# Mutating a nanobody against thioredoxin

The target was thiol reductase thioredoxin from Oceanospirillaceae, one of a family of small proteins that reduce disulfide bonds.

Target sequence: MDNTDIRLSSNGHSYPQPLAVAWFSARWCAPCKQLAPIIDRIKSAYQDRLHIEKIDVDDQPELAAEFGVRAVPTLVLISRKKVLSFTVGATPYSELSQWIDRYLDESGN

Starting nanobody: EVQLVESGGGVVQPGGSLRLSCVASRIIVRLTSMAWYRQTPGNQRDWLATIAVLGGTTYADSVKGRFTVSRDNAKNTVYLQMNSLRPEDTALYYCRDKFLDYWGQGTLVTVSS

The two are predicted to dock like this:
Amino acid sequence: MDNTDIRLSSNGHSYPQPLAVAWFSARWCAPCKQLAPIIDRIKSAYQDRLHIEKIDVDDQPELAAEFGVRAVPTLVLISRKKVLSFTVGATPYSELSQWIDRYLDESGN
Amino acid sequence: EVQLVESGGGVVQPGGSLRLSCVASRIIVRLTSMAWYRQTPGNQRDWLATIAVLGGTTYADSVKGRFTVSRDNAKNTVYLQMNSLRPEDTALYYCRDKFLDYWGQGTLVTVSS
Repeated sequence: MDNTDIRLSSNGHSYPQPLAVAWFSARWCAPCKQLAPIIDRIKSAYQDRLHIEKIDVDDQPELAAEFGVRAVPTLVLISRKKVLSFTVGATPYSELSQWIDRYLDESGN
Repeated sequence: EVQLVESGGGVVQPGGSLRLSCVASRIIVRLTSMAWYRQTPGNQRDWLATIAVLGGTTYADSVKGRFTVSRDNAKNTVYLQMNSLRPEDTALYYCRDKFLDYWGQGTLVTVSS
């Protein structure tokens, strides 16, 4: 049993993005709410170069367990099935942008 | 190419302990989910324990409380500490990268009096 594909949503079903962020969050998490507008800016800046999937740890507990989430918010940067990096906690826009940029060239976008 | 090399198996009496090691090359154990399995002849591989990429650990009911999975990122190594061993723990033990689906070659553990 088996191959556990890293699935980021129905958006990733037939059409894998070269670079994705899994954003583990929870409704009870105040820093997660502070991160939301920053993620919106990231989505606008990177558009189709980056897929962002929000994963509520209470709505998808099996996926959160598969990654071993111990804190929210947590962002995991993924290319296909390969984790490239992750960061824990609310992060300012400039720091997130620099983090993503480091890996965009490596993913071959 | 990715290699996972298990070691630390051997012969031990019931109630004894062993620590297995899985040394990885060409993958970074910190950035993946690693798991331990075991297999007896003629049977499928049974999942035992996982240490997931973000640090959470899970265990099969048959080994919970006796086995502990951990990793040392500096050595790129995953461990399985096995305590209170029983004859039914006799098996070939494998480590696995769950994201990329690579397996080691296994290390044999024999528990007998």

The site combined a helix end (Ala65, Glu66, Phe67), the following loop (Gly68 to Arg70) and largely hydrophobic strand residues, including Phe24, Val76, Val83 and Phe86. The nanobody met it with all three binding loops, CDR1 to CDR3. Numbering runs sequentially along each chain, without an antibody scheme.

All structures and outcomes here were computed, not measured. Each round mutated the working design, the best nanobody so far, and was judged against it.

## Round 1: Ala52Thr/Val53Tyr/Leu100Lys

Predicted affinity fell with Ala52Thr/Val53Tyr/Leu100Lys. In CDR2, Ala52 and Val53 had rested against target Phe67, with Val53 also reaching Val83 and Phe86, while Leu100 in CDR3 met target Lys81. The variant could not be placed reliably. Crowding around Phe67 or repulsion between the lysines may have contributed.

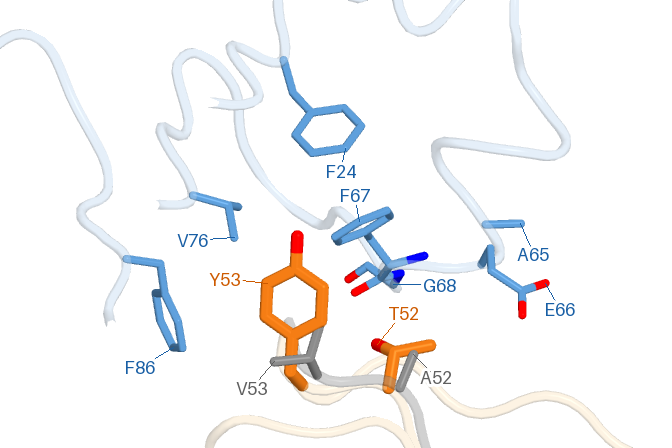
Val53Tyr/Ala52Thr overlaid on the earlier pose near target Phe67 and Phe86, with old side chains gray, new ones orange and target residues blue. In every panel, a dashed line is a polar contact in that particular model; the text goes by what most predictions agree on, which may be fewer bonds.

## Round 2: Lys98Arg

Lys98Arg ranked far worse than the starting design. Lys98, in CDR3, had only grazed target Thr4, yet with arginine no dependable binding arrangement emerged. The swap preserved the positive charge, and so faint a contact does not explain the loss.

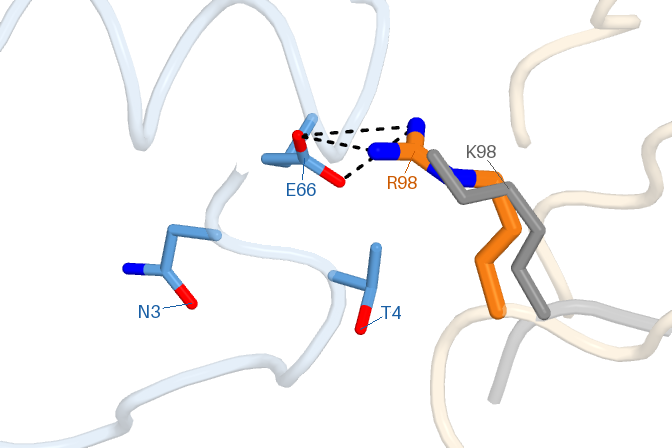
Lys98Arg with target Asn3, Thr4 and Glu66.

## Round 3: Ala52Asn/Gly55Ser/Gly56Ala

The modelled interaction got much weaker with Ala52Asn/Gly55Ser/Gly56Ala. Binder Ala52 had touched target Phe67, Gly55 had skimmed the adjoining loop, and Gly56 had shared a backbone hydrogen bond with target Gly68. The variant's placement was uncertain. All three replacements added bulk, and two removed glycine's backbone freedom, which CDR2 may have needed.

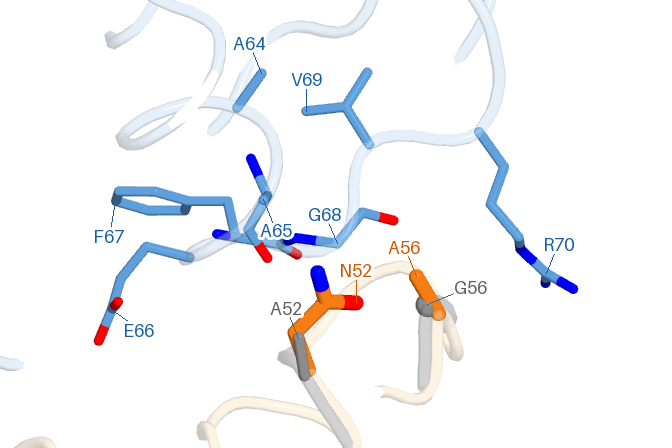
Ala52Asn/Gly56Ala overlaid on the earlier pose beside target Phe67 and Gly68.

## Round 4: Gly55Leu

Gly55Leu alone sharply decreased predicted affinity. The glycine had made only glancing contact with target Phe67, Gly68 and Arg70, but leucine left no convincing complex. A residue can matter through shape alone: this one probably lacked room for a large side chain or needed backbone angles that favor glycine.

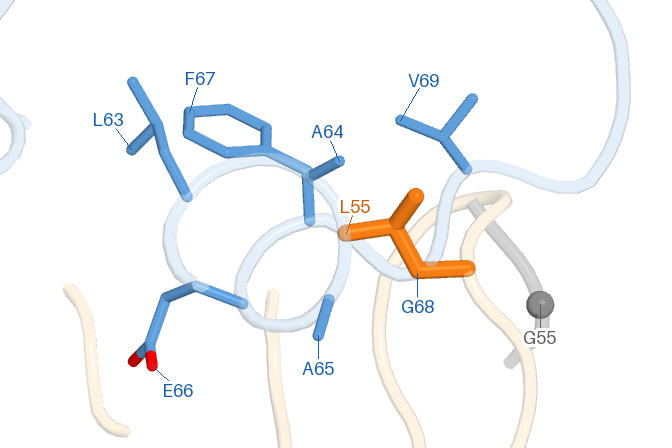
Gly55Leu superimposed on the earlier pose beside target Leu63 through Val69.

## Round 5: Ala52Gly

With Ala52Gly, predicted affinity rose, and the variant became the working design. Alanine had pressed against target Phe67, whereas glycine merely brushed Glu66, Phe67 and Gly68. Neighboring binder Val53 gained a backbone hydrogen bond with Phe67, although binder Leu31 lost its packing against target Phe86. Removing the methyl group plausibly let the two backbones pair more closely.

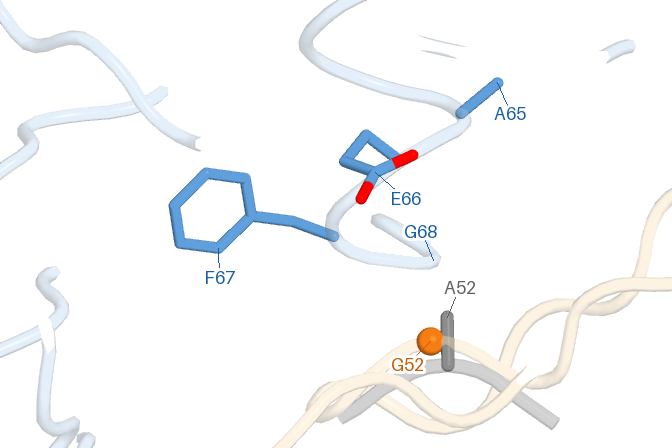
Ala52Gly beside target Glu66, Phe67 and Gly68.

## Round 6: Arg30Ser/Leu54Phe/Gly56Leu

Arg30Ser/Leu54Phe/Gly56Leu ranked far worse. Binder Leu54 had nestled among target Phe24, Phe67, Gly68, Val69, Thr74, Val76 and Phe86, its backbone hydrogen bonding to Phe67 and Arg70. Binder Gly56 had bonded to Gly68, and Arg30 had lightly touched Phe86. No reliable pose remained. Rigid phenylalanine may have overfilled leucine's pocket, though its effect was not isolated.

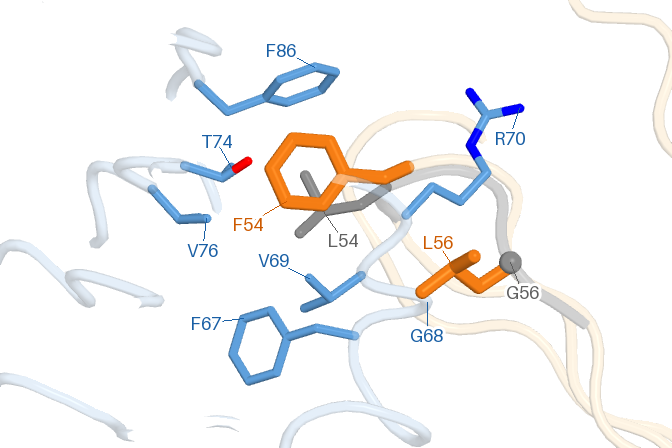
Leu54Phe/Gly56Leu overlaid on the earlier pose near target Phe67, Gly68 and Phe86.

## Round 7: Leu54Met/Gly55Tyr

Predicted affinity fell steeply with Leu54Met/Gly55Tyr. The pocket-filling leucine and the glycine beside the target loop were both replaced, and the nanobody's position became uncertain. Methionine is hydrophobic but lacks leucine's branched shape. Given round 4, the bulky tyrosine could have been enough to cause the loss.

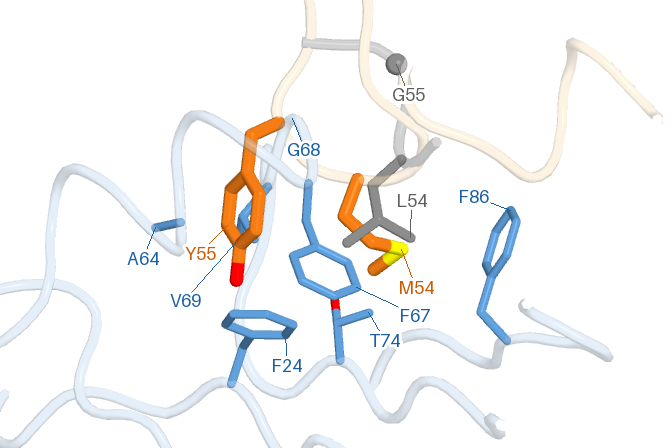
Leu54Met/Gly55Tyr superimposed on the earlier pose near target Phe24, Phe67 and Phe86.

## Round 8: Thr50Ser/Leu54Phe

Thr50Ser/Leu54Phe made the modelled interaction much weaker. Thr50, in CDR2, had scarcely reached target Glu66, whereas Leu54 had been extensively packed. The variant had no trustworthy pose. Suspicion again fell on phenylalanine, although threonine might have helped support the loop.

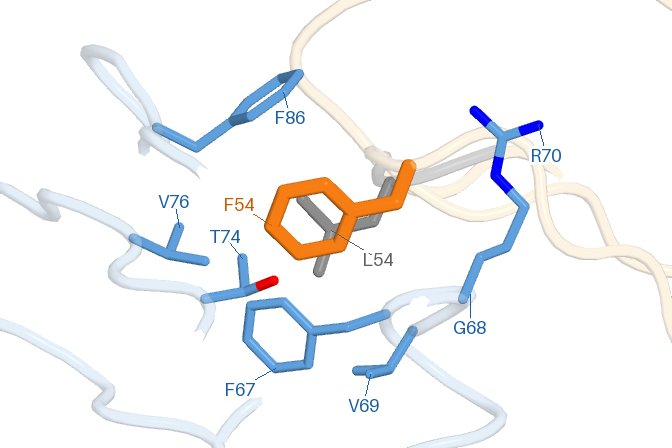
Leu54Phe overlaid on the earlier pose among target Phe67, Val76 and Phe86.

## Round 9: Leu54Ala/Gly56Pro/Leu100Ser

The Leu54Ala/Gly56Pro/Leu100Ser variant ranked worse. The original residues had engaged the target's pocket, Gly68 and Lys81, respectively. The nanobody now sat differently, and none of the replacements kept a consistent contact. Alanine and serine offer less hydrophobic surface, and proline restricts the backbone and lacks an amide hydrogen, so each could have undermined the earlier arrangement.

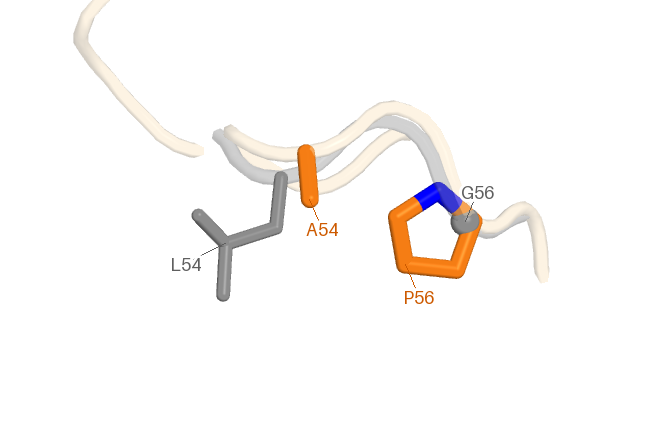
Leu54Ala/Gly56Pro with the old binder laid onto the new pose and no target residue within drawing range.

## Round 10: Leu31Lys/Leu54Phe/Gly56Glu

A large decrease in predicted affinity followed Leu31Lys/Leu54Phe/Gly56Glu. Leu31, in CDR1, had brushed target Val83 and Leu84, while binder Leu54 and Gly56 held the pocket and loop. The variant could not be positioned with confidence. Charge beside a hydrophobic strand and extra bulk in CDR2 were both plausible causes.

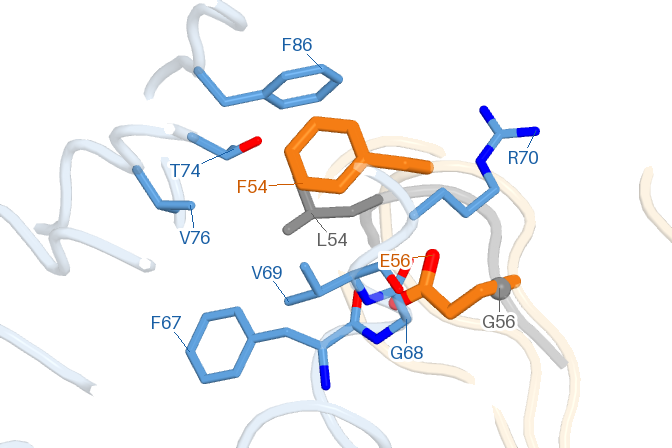
Leu54Phe/Gly56Glu superimposed on the earlier pose near target Phe67, Gly68 and Arg70.

## Round 11: Lys98Arg/Leu100Gln

Predicted affinity increased with Lys98Arg/Leu100Gln, and both mutations were carried forward. By now binder Lys98 lay against target Glu66 and formed a salt bridge with it, and arginine kept both interactions. Gln100 preserved leucine's contact with target Lys81, perhaps suiting that charged neighbor better, and binder Phe99 gained packing against Glu66.

Lys98Arg had ranked far worse in round 2, so its effect apparently depended on context, whether Gly52, Gln100 or both.

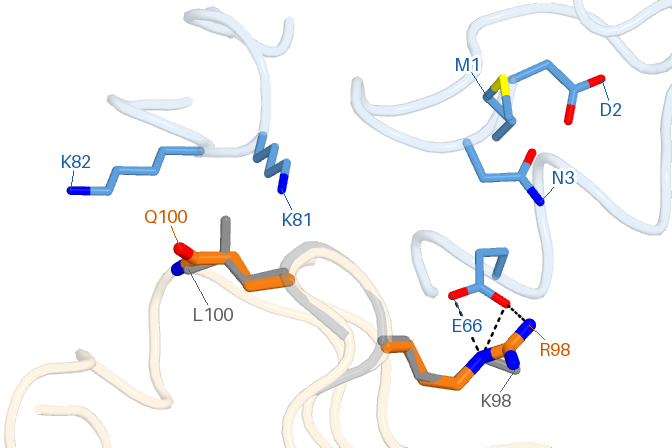
Lys98Arg/Leu100Gln with target Glu66, Lys81 and Lys82.

## Round 12: Ile28Asp/Thr57Ile/Thr58Arg

Ile28Asp/Thr57Ile/Thr58Arg strengthened the modelled interaction and became the working design. In CDR2, Arg58 settled against target Ala65, which threonine had only grazed, while binder Phe99 lost its packing against target Glu66. Binder positions 28 and 57 had no persistent target contact before or after. Arginine's longer reach may have helped, but indirect effects of the other mutations could not be excluded.

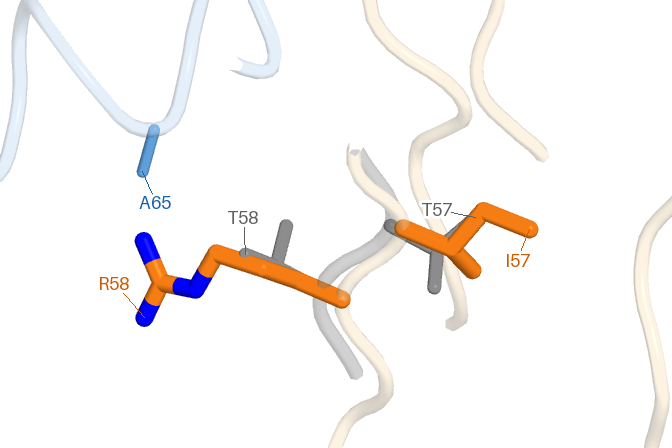
Thr58Arg/Thr57Ile with target Ala65.

## Round 13: Ser33Asn

Ser33Asn lowered predicted affinity. In CDR1, serine had hydrogen bonded to the backbone of target Glu66. Asparagine kept that bond and added another to Glu66, while binder Arg58 gained a salt bridge to the same residue and Leu31 regained target Phe86. However, packing was lost between binder Val53 and target Val83, and between binder Arg98 and Glu66. Those losses may have outweighed the gains, since new polar bonds must repay the cost of displacing water.

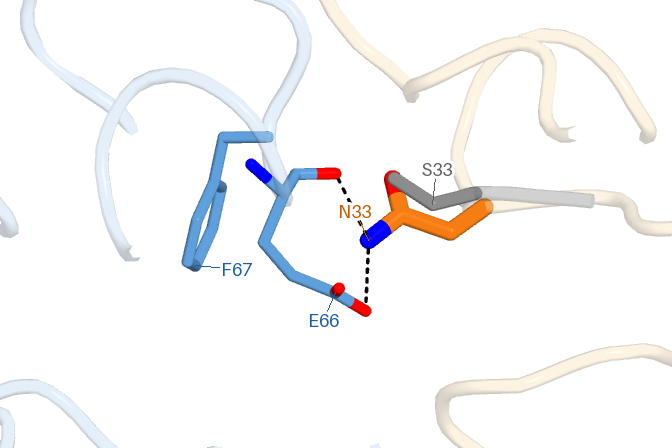
Ser33Asn beside target Glu66 and Phe67.

## Round 14: Arg30Ile/Leu54Gly/Gly55Leu

The modelled interaction became far weaker with Arg30Ile/Leu54Gly/Gly55Leu. Binder Arg30 and Gly55 had touched the target only lightly, while Leu54 had filled its pocket. No credible pose emerged, suggesting that a leucine one position along could not substitute. Gly55Leu had also been damaging alone.

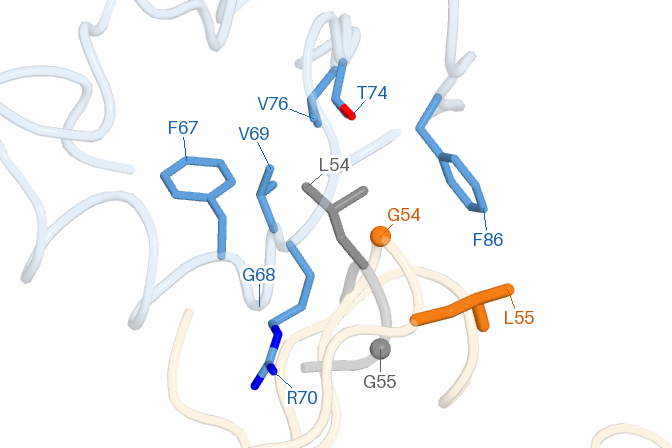
Leu54Gly/Gly55Leu with target Phe67, Arg70 and Phe86.

## Round 15: Arg58Tyr

Arg58Tyr ranked worse. Tyrosine lay against target Ala65 as arginine had, and binder Phe99 regained target Glu66, but binder Val53 lost its packing against target Val83. That loss, shared with round 13, may have mattered, as may removing a positive charge near Glu66.

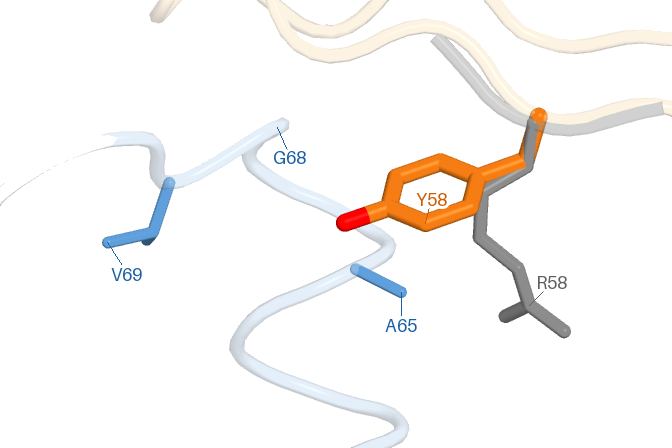
Arg58Tyr near target Ala65, Gly68 and Val69.

## Round 16: Leu54Gly/Gly55Ala

With Leu54Gly/Gly55Ala, predicted affinity fell sharply. Gly54 retained the backbone hydrogen bonds to target Phe67 and Arg70 but none of leucine's packing, and Ala55 only skimmed target Gly68 and Arg70. Binder Val53 and Gln100 also lost their packing against target Phe67 and Lys81, respectively. New contacts from binder Leu31, Ser33 and Phe99 did not compensate. The emptied pocket was the likeliest cause, though alanine may have contributed.

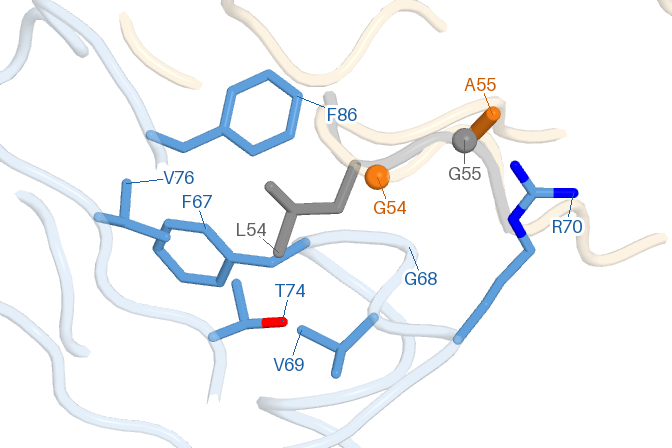
Leu54Gly/Gly55Ala with target Phe67, Arg70, Val76 and Phe86.

## Round 17: Leu31Pro/Arg96His

Leu31Pro/Arg96His greatly decreased predicted affinity. In this working design Leu31 lay against target Val83 and Leu84, whereas proline just grazed Val83. Position 96, in CDR3, made no lasting target contact with either side chain. Lost packing, a distorted CDR1 or altered support for CDR3 could each have been responsible.

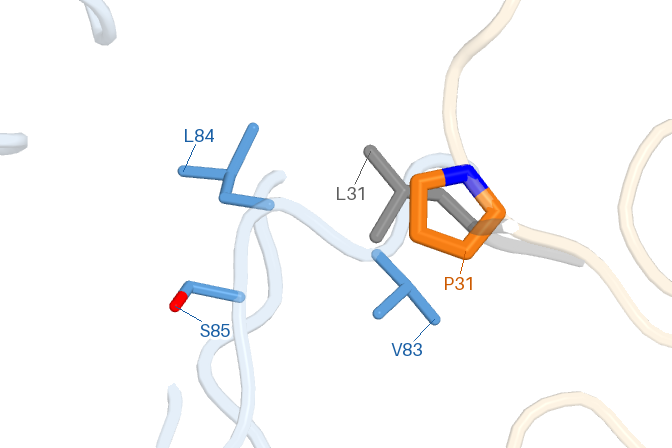
Leu31Pro beside target Val83, Leu84 and Ser85.

## The final design and what this target wants

The best design came from round 12. It carried Ile28Asp/Ala52Gly/Thr57Ile/Thr58Arg/Lys98Arg/Leu100Gln, ranked far better than the start and had a confidently predicted interface.

Final nanobody: EVQLVESGGGVVQPGGSLRLSCVASRIDVRLTSMAWYRQTPGNQRDWLATIGVLGGIRYADSVKGRFTVSRDNAKNTVYLQMNSLRPEDTALYYCRDRFQDYWGQGTLVTVSS

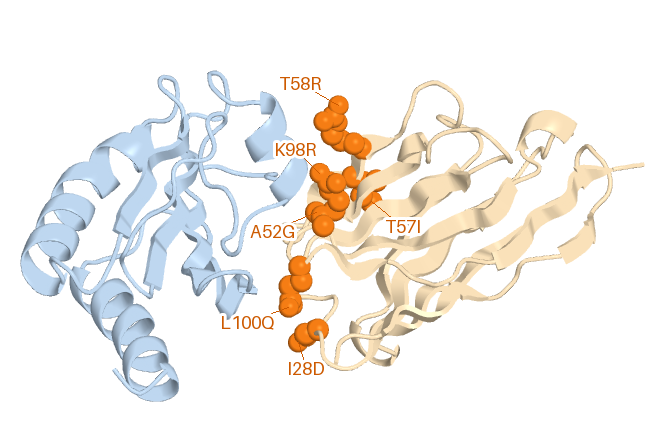
The final complex, with the target pale blue, the nanobody pale orange and side chains that differ from the start as orange spheres.

The predictions favored a compact CDR2 whose backbone paired with target Phe67 and Gly68. Binder Leu54 filled the hydrophobic pocket, Val53 packed alongside, and glycines at 52, 55 and 56 appeared to permit the close approach. Binder Leu31 and Phe99 extended the hydrophobic contact around target Val83.

Around that core, the favored side chains were polar: small Ser33 bonding to the backbone of target Glu66, positive Arg98 pairing with its charge, long Arg58 reaching target Ala65, and neutral Gln100 against target Lys81 and Lys82.

The predictions argued against enlarging the CDR2 glycines, trading hydrophobic packing for extra polar bonds, or replacing Leu54, although that leucine was only ever changed alongside other residues.